The target is the 5-oxoprolinase subunit PxpA from Kangiella, with this sequence: MNRTIDINCDLGESIESDDWARDAEIMPYISSCNIACGGHAGNEGSIRVSVQNAKAHNLAVGAHPSYPDKENFGRQSIQLSEKALRSTLKEQIQNVQSECRQQSVALHHIKPHGALYNDAATDLALAKVIAEEIASISDSLKLMGLAESAMLDAANAIGIDFIHEGFMDRNYQKNKTLVPRTETHALHSKLEDSLEQALRFAQNRPITLLSGEKLSLTVDSICLHGDNPDALIIAQKLQQLLHHHNINISLG

The starting design is a 67-residue minibinder: MTRAERQAARDAEGRALQAEVAAHIQEMTEDDVDRLFEYSEESESRELRSQLMKIIFDLLDVLEARQ

This is the structural model for those sequences.
């Protein structure tokens, strides 16, 4: 009996053709993608190419909206009124949605980027605004967010499906949040530890915290960072590892 | 034993296993991969599990090359 796990990767964060080729190298090893929507990165050209590549590799296509701040790559929180936030989310998601329609590809999910993601993981009111805007665009769109976070609670309250995202390269805290990037041990130091954590997520087995304690966490999708210099090696080894355990890479 | 002494023993165990696998890797099979995973799962040492994962990937590469 085969288990499934999704592997997701961000696409379309550069406008250069060499970087688009690098995006394409990883696509045989993933099952979904998050296309930059013009908020933190991306434009009409990069969105079109990203959708084309996703279609060619049968990936589930997601939109990757952010605070509208290209200068900081969406990594700083911006003070926005609720109305301004809803407006930019709608515009950004529709940029990808309209290209998906033109290419006969279904838009599957929304994954917030950067500071918007991190803020929504712990701020239920913000997460509800995001979930409401997603639902207003289509009630079939899913929210991908930090596993078992405030984003899950928001999706449930609004009545849209939620995709639990786990991070193979990050250390977790007992309260199911990530160790802050500012701390020395925010990231796993060894590739093998990241691959073991990914396997445990895929098997629905507890992961090990820095303290040695175990943490049970529901994960539907594992984030693969395409900008990691070792991204292709990680993708290949992860596929090999999951295949050995009869685990299919699929969003489904 | 102290915490540091237990860690040094586990590191030495990992290195000894790596050397033993390297010496026999061309004779090993998928059953040996399964045994190494089982051994890794029983270990409480993150360092030993990490070393075993590296050994497992080396063995998987050899097995795929035989196909």
């Amino acid at each position: 009996m085969n288990r499934t796990i999704d592997i997701n990767c961000d696409l379309g964060e550069s406008i250069e053709s060499d970087d688009w080729a690098r995006d394409a190298e990883i696509m045989p090893y993933i099952s979904s993608c998050n296309i930059a929507c013009g908020g933190h990165a991306g434009n009409e050209g990069s969105i079109r190419v990203s959708v084309q590549n996703a279609k060619a590799h049968n990936l589930a296509v997601g939109a990757h909206p952010s605070y509208p701040d290209k200068e900081n790559f969406g990594r700083q929180s911006i003070q926005l009124s609720e109305k301004a936030l809803r407006s930019t989310l709608k515009e950004q998601i529709q940029n990808v949605q309209s290209e998906c329609r033109q290419q006969s590809v279904a838009l599957h999910h929304i994954k917030p980027h950067g500071a918007l993601y991190n803020d929504a993981a712990t701020d239920l009111a913000l997460a509800k605004v995001i979930a409401e805007e997603i639902a207003s665009i289509s009630d079939s769109l899913k929210l991908m967010g930090l596993a078992e976070s405030a984003m899950l609670d928001a999706a449930n309250a609004i009545g849209i499906d939620f995709i639990h995202e786990g991070f193979m390269d990050r250390n977790y805290q007992k309260n199911k949040t990530l160790v802050p990037r500012t701390e020395t041990h925010a990231l796993h130091s060894k590739l093998e530890d990241s691959l073991e954590q990914a396997l445990r997520f895929a098997q629905n087995r507890p992961i090990t915290l820095l303290s040695g304690e175990k943490l049970s966490l529901t994960v539907d999708s594992i984030c693969l960072h395409g900008d990691n210099p070792d991204a292709l090696i990680i993708a290949q080894k992860l596929q090999q590892l999951l295949h050995h355990h009869n685990i299919n890479i699929s969003l489904g | 034993m102290t915490r540091a002494e237990r860690q040094a023993a586990r590191d030495a165990e990992g290195r000894a296993l790596q050397a033993e696998v390297a010496a026999h890797i061309q004779e090993m099979t998928e059953d040996d991969v399964d045994r190494l995973f089982e051994y890794s799962e029983e270990s409480e040492s993150r360092e030993l599990r990490s070393q075993l994962m590296k050994i497992i990937f080396d063995l998987l590469d050899v097995l795929e090359a035989r196909q």

The binder lays its second and third helices against a largely helical patch of PxpA. Binder residues F37, M53 and F57 gather around the target's L241, with F57 also reaching L195. Polar target residues surround this greasy spot: E192, E196, R200 and R205 along one stretch, and K237, Q240, H244 and H245 along another. Throughout, residues with three-digit numbers belong to the target and the rest to the binder.

All structures and changes in binding described here come from computation, with nothing measured. Each variant is built on the best design so far, the incumbent, and compared with it.

## Variant 1: E41Q/L60R

E41Q/L60R is predicted to weaken binding sharply. In the starting design, E41 on helix 2 forms salt bridges with the target's R200 and R205, while L60 on helix 3 rests against Q240. The mutations remove a negative charge and add a positive one, and the binder no longer docks convincingly. Either could be responsible, and neither is kept.

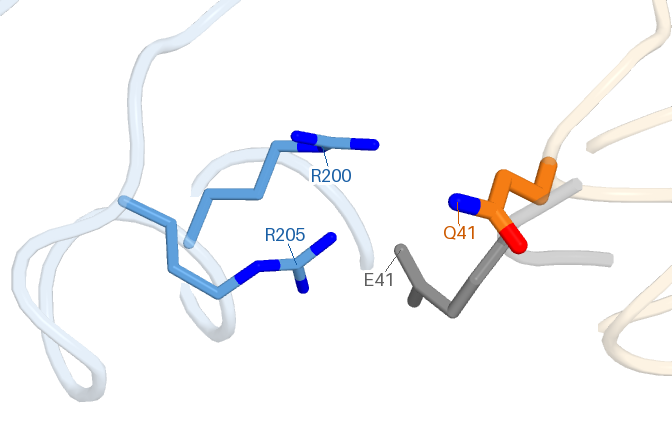
E41Q overlaid on the incumbent's pose near R200 and R205, with the old side chain in gray, the new one in orange and target residues in blue. The close-ups each come from a single predicted structure, whose polar contacts are dashed; only those that persist from model to model count as bonds in the text.

## Variant 2: Q51E/E64D

With Q51E/E64D, computed binding is essentially unchanged. Position 51 on helix 3 makes no lasting contact as either residue. The shorter D64 keeps the hydrogen bond to the target's Q240 but gives up the packing, and elsewhere E41 loses its salt bridge to R200. These losses appear to cost little, but the starting design stays.

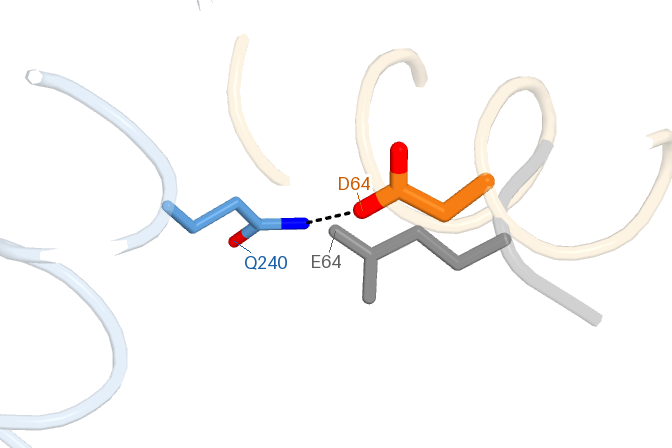
E64D beside the target's Q240.

## Variant 3: E41W/E64S

E41W/E64S performs about as well as the incumbent in silico and is not adopted. W41 trades the salt bridges for a backbone hydrogen bond with R200 and packing against R200, R205 and P206, so a broad ring may compensate for the lost charge. S64 lets go of Q240, while the binder's R49 and M53 gain packing on T208 and E196, respectively.

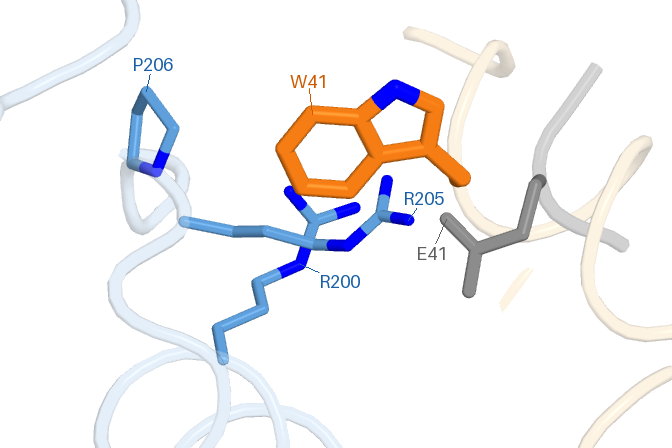
E41W with the target's R200, R205 and P206.

## Variant 4: R46Y/S50R

The calculation strongly disfavors R46Y/S50R. Both helix 3 residues only graze the target in the incumbent, R46 near N171, H188, D193 and L210, and S50 near K190, E192 and D193. Such light contacts do not explain why the variant cannot be placed reliably. There may be too little room for arginine at 50, or R46's charge may matter near D193.

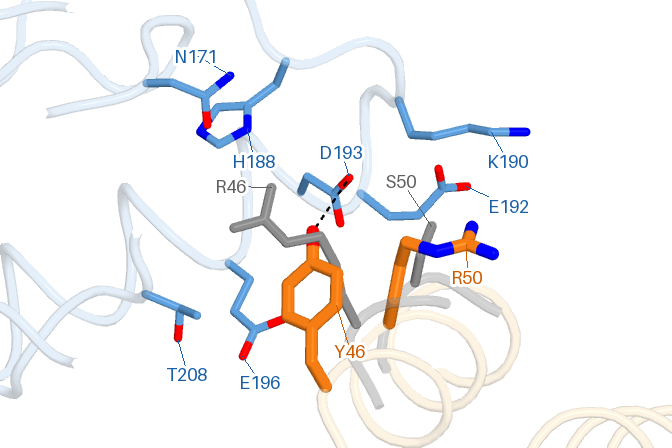
R46Y/S50R among target residues including H188, K190, E192 and D193.

## Variant 5: S40Q/K54S

S40Q/K54S is predicted to strengthen binding. S40 on helix 2 has no stable partner, whereas the longer glutamine reaches the target's E196 and forms a hydrogen bond. On helix 3, S54 lies against E192 as the lysine did. M53 gains packing on E196, and E41 gains packing on R205 while losing its salt bridge to R200. The new hydrogen bond is a plausible contributor, though the mutations are not tested separately. Both carry forward.

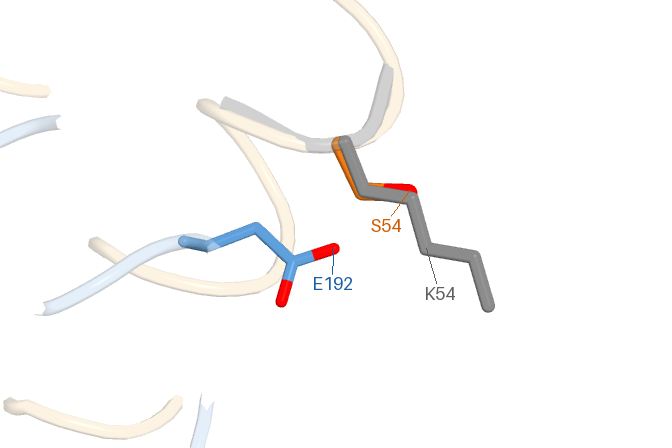
K54S next to the target's E192.

## Variant 6: R49D/E64N

Computed binding drops steeply with R49D/E64N, and no dependable bound arrangement emerges. The incumbent's R49, on helix 3, lies against E196 and forms a salt bridge with it, so aspartate would set acid against acid. E64 hydrogen bonds to Q240, but its earlier replacements were tolerated. That makes the charge reversal the likelier cause.

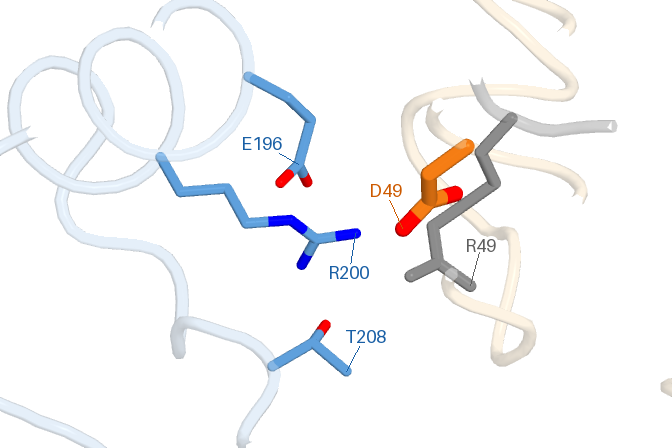
R49D with the target's E196, R200 and T208.

## Variant 7: V33W/L60E

V33W/L60E underperforms by a wide margin in silico. V33 on helix 2 sits against the target's H244, and L60 now only brushes Q240 and H244. Tryptophan may crowd the histidine, and glutamate may be a poor substitute for a nonpolar neighbor. With the variant's placement uncertain, both ideas remain guesses.

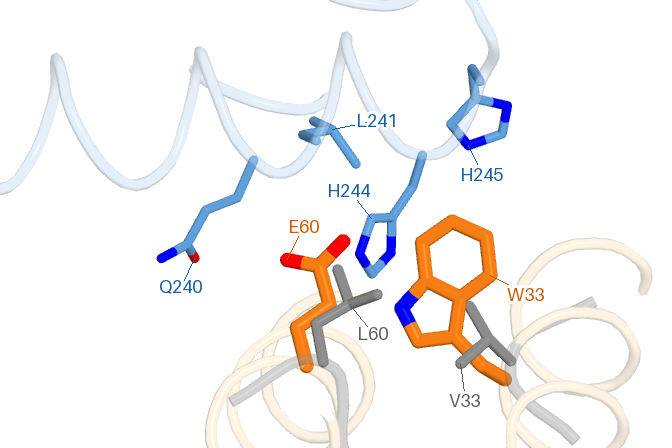
V33W/L60E around the target's Q240, L241, H244 and H245.

## Variant 8: F37I/Q40N

F37I/Q40N is heavily disfavored by the calculation, which finds no clear way to seat it. In the incumbent, F37 on helix 2 spreads its ring across L241, H244 and H245, and Q40 hydrogen bonds to E196. Isoleucine lacks that flat face, and asparagine is a carbon shorter than glutamine, so both interactions could suffer.

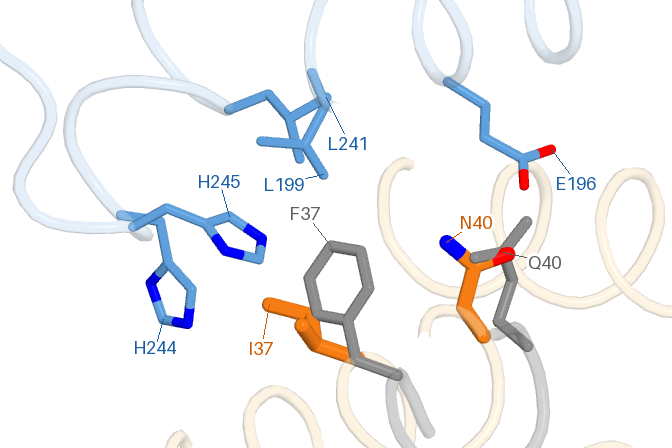
F37I/Q40N with target residues including E196, L241, H244 and H245.

## Variant 9: Q40N/D61W

Combining Q40N with D61W is predicted to weaken binding greatly, leaving no trustworthy complex. The shorter amide may again fall short of E196. Yet the starting design docks without that hydrogen bond, so its loss seems an incomplete explanation. D61 on helix 3 only skims Q240, and a bulky tryptophan there could be disruptive too.

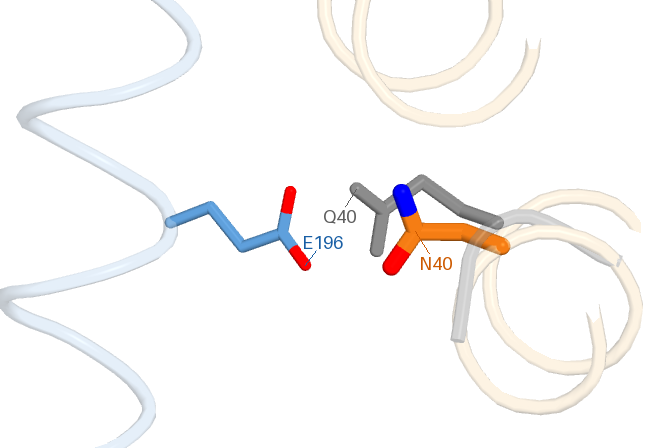
Q40N beside the target's E196.

## Variant 10: V33L/S50T

Computed binding goes up with V33L/S50T. L33 stays against H244, although the binder's D34 loses its hydrogen bond to that histidine. Where serine made only glancing contact, T50 packs against K190 and hydrogen bonds to D193, and Q40 adds packing on E196. Threonine keeps the hydroxyl and adds a methyl group, which may fill the gap more comfortably than the arginine of variant 4. The pair shares the credit and joins the incumbent.

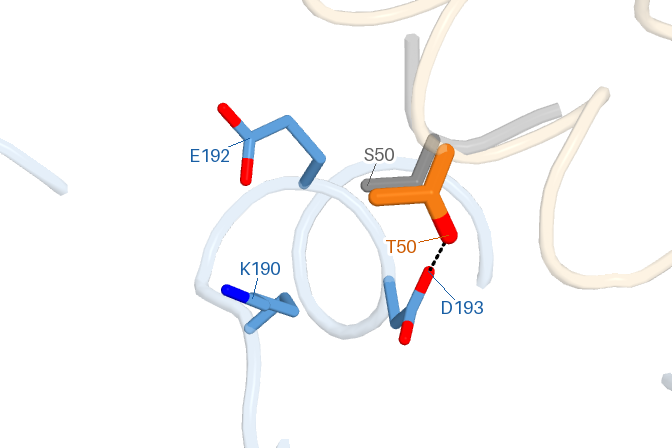
S50T with the target's K190, E192 and D193.

## Variant 11: F37A/E64A

F37A/E64A sends computed binding far down. Alanine at 37 loses the ring's packing on L241 and H244 and scarcely reaches H245, while A64 releases Q240. L60 and D61 also lose contacts, and gains at D34 and M53 do not make up the difference. Since variant 3 tolerated losing the contact at 64, the missing phenyl ring is the stronger suspect.

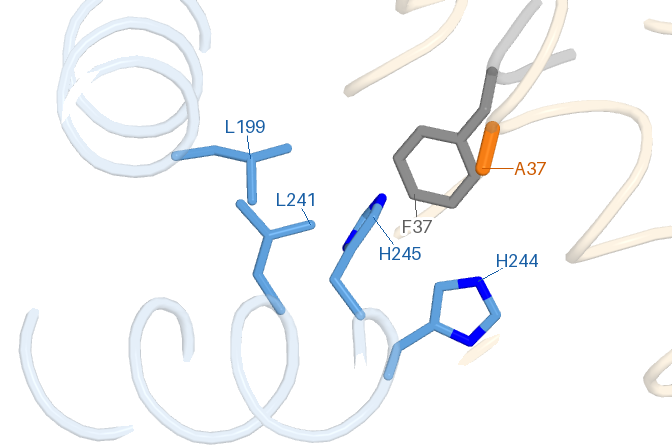
F37A facing the target's L199, L241, H244 and H245.

## Variant 12: F57L/D58K

F57L/D58K outperforms the incumbent in silico and replaces it. L57 meets L195, K237 and L241 just as phenylalanine did, and position 58 has no regular target partner before or after. The differences lie elsewhere on helix 3: M53 packs against L241, S54 hydrogen bonds to E192 and D61 forms a salt bridge with K237, while L60 slips off Q240. A smaller residue at 57 may let the helix settle better, though the charge change at 58 could also contribute.

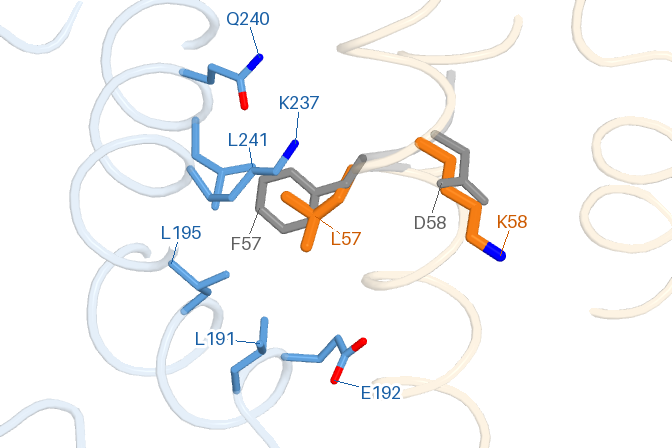
F57L/D58K near target residues including L195, K237 and L241.

## Variant 13: F37W/D61P

The calculation disfavors F37W/D61P. W37 retains the old ring's partners, adds L199 and hydrogen bonds to H244, but L33 loses its packing on that histidine. P61 gives up the salt bridge with K237 and the hydrogen bond to Q240, and proline tends to distort helices. Those costs may mask any benefit from the larger ring.

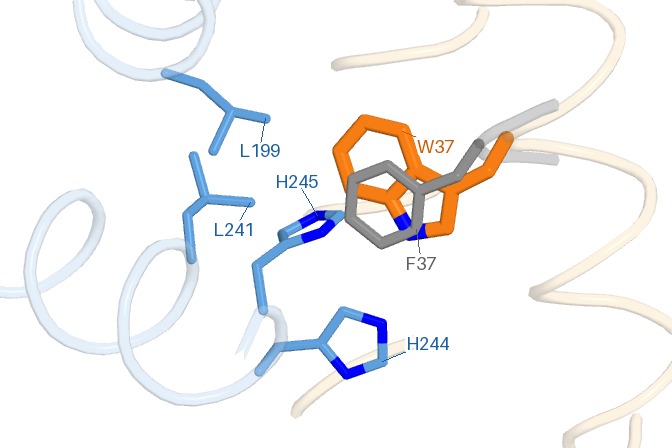
F37W with the target's L199, L241, H244 and H245.

## Variant 14: L33F/Q40E

Predicted binding is much weaker for L33F/Q40E. F33 still leans on H244, but F37 no longer does. E40 replaces the hydrogen bond to E196 with a close approach between negative charges, while T50 loses its packing on K190 and D61 its hydrogen bond to Q240. Repulsion is a natural explanation, possibly compounded by rings competing for H244.

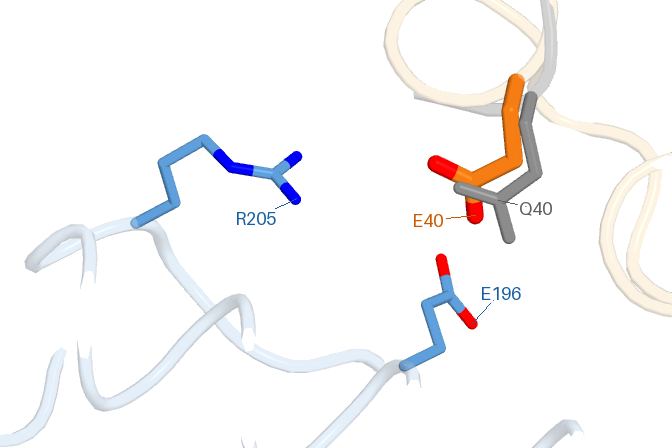
Q40E with the target's E196 and R205.

## Variant 15: F37R/E41Q

In silico, F37R/E41Q falls far behind the incumbent and has no credible docking position. Arginine would put a flexible, charged chain where F37 covers L241 and the histidines, and glutamine cannot keep E41's salt bridge with R205. Position 41 lost its charge without evident harm in variant 3, which points more toward F37R, although E41Q is never tested alone.

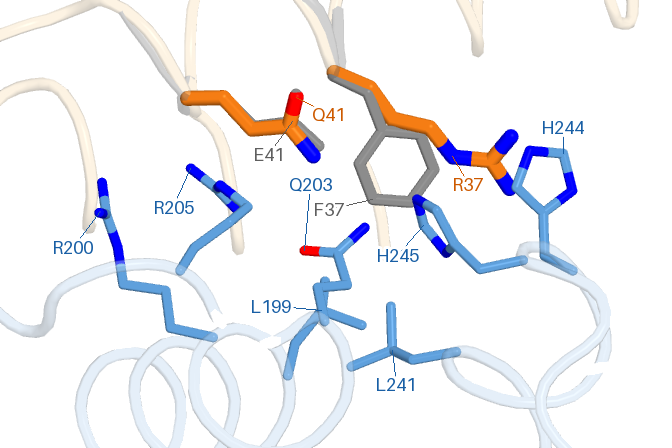
F37R/E41Q overlaid on the incumbent's pose, with target residues including R205, L241, H244 and H245.

## Variant 16: D34L/M53Y

D34L/M53Y is strongly disfavored by the calculation. D34 on helix 2 hydrogen bonds to H244 in the incumbent, which a leucine side chain cannot do. M53 on helix 3 fits among E192, E196 and L241, where a rigid tyrosine may struggle to replace flexible methionine. The variant's bound geometry is too uncertain to distinguish these effects.

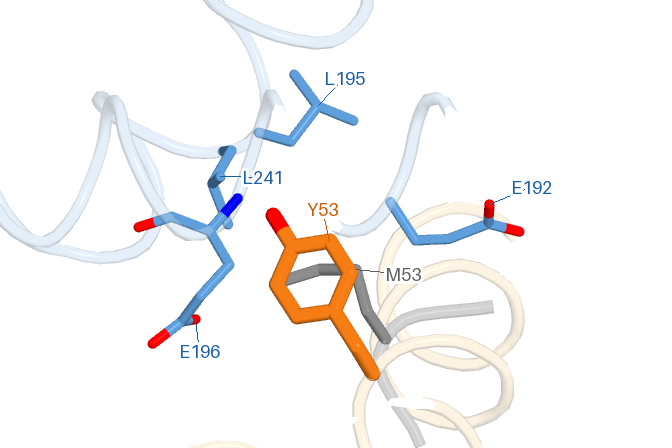
M53Y among the target's E192, L195, E196 and L241.

## Variant 17: V21Y/E27Q

Computed binding goes down with V21Y/E27Q. Position 21 is on helix 1 and position 27 in a loop, and neither engages the target consistently before or after. The contacts do not explain this result, though an effect on the binder's own fold is possible.

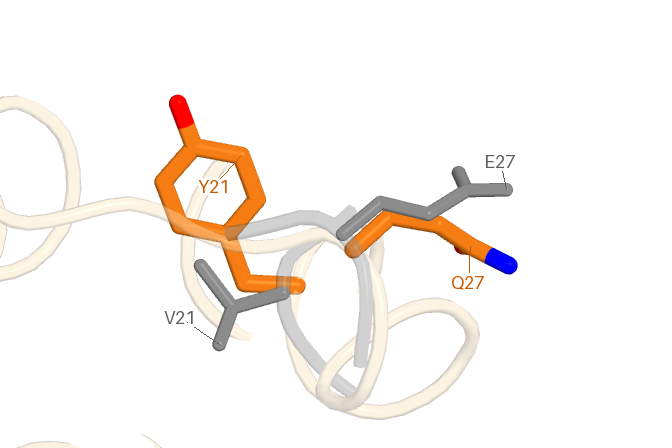
V21Y/E27Q, with no target residue close enough to appear.

## Variant 18: E41I/E64D

E41I/E64D leaves predicted binding about level, so the incumbent stays. I41 loses the salt bridge with R205 but still packs against it, and makes a backbone hydrogen bond with R200. As with tryptophan, nonpolar contact seems able to stand in for charge here. D64 again preserves the hydrogen bond to Q240.

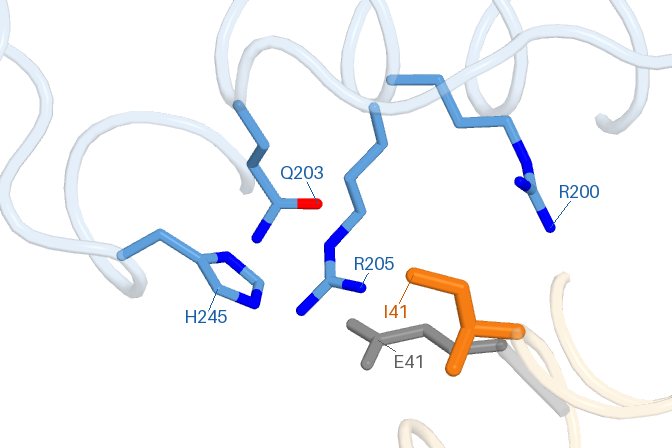
E41I with the target's R200, Q203, R205 and H245.

## The resulting design

The best design overall is variant 12, which carries V33L/S40Q/S50T/K54S/F57L/D58K. It far outperforms the starting design in silico, and its interface is predicted with confidence.

Its sequence is: MTRAERQAARDAEGRALQAEVAAHIQEMTEDDLDRLFEYQEESESRELRTQLMSIILKLLDVLEARQ

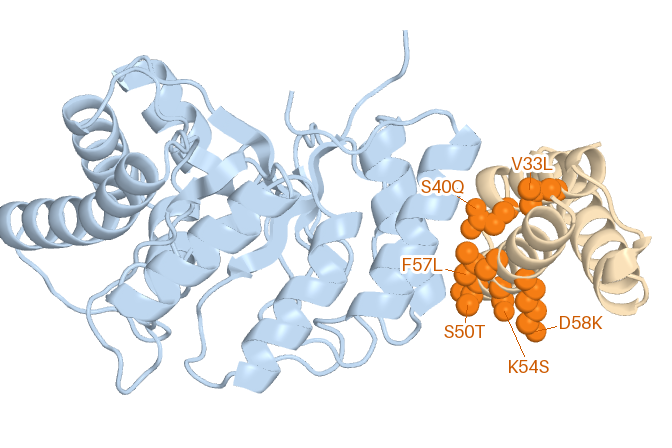
The whole final complex, with the target in pale blue, the binder in pale orange and side chains that differ from the start as orange spheres.

## What this target wants

Because mutations come in pairs, preferences at single positions are inferences. The predictions favor a nonpolar center around the target's L241: phenylalanine at binder position 37, which also covers H244 and H245, flexible methionine at 53 and leucine at 57. Leucines at 33 and 60 flank it against H244.

Around that center, they favor polar side chains matched to the target's charges. Arginine at 49 and glutamine at 40 meet E196, threonine at 50 meets D193, serine at 54 meets E192, and aspartate at 61 pairs with K237. Positions 41 and 64 look more forgiving, with glutamate, tryptophan or isoleucine tolerated at 41, and glutamate, aspartate or serine at 64.

The predictions argue most clearly against acids facing E196 and against removing the ring at 37. More tentatively, they discourage charge at 60, asparagine at 40, proline at 61, and much bulkier side chains at 33, 50, 53 or 61.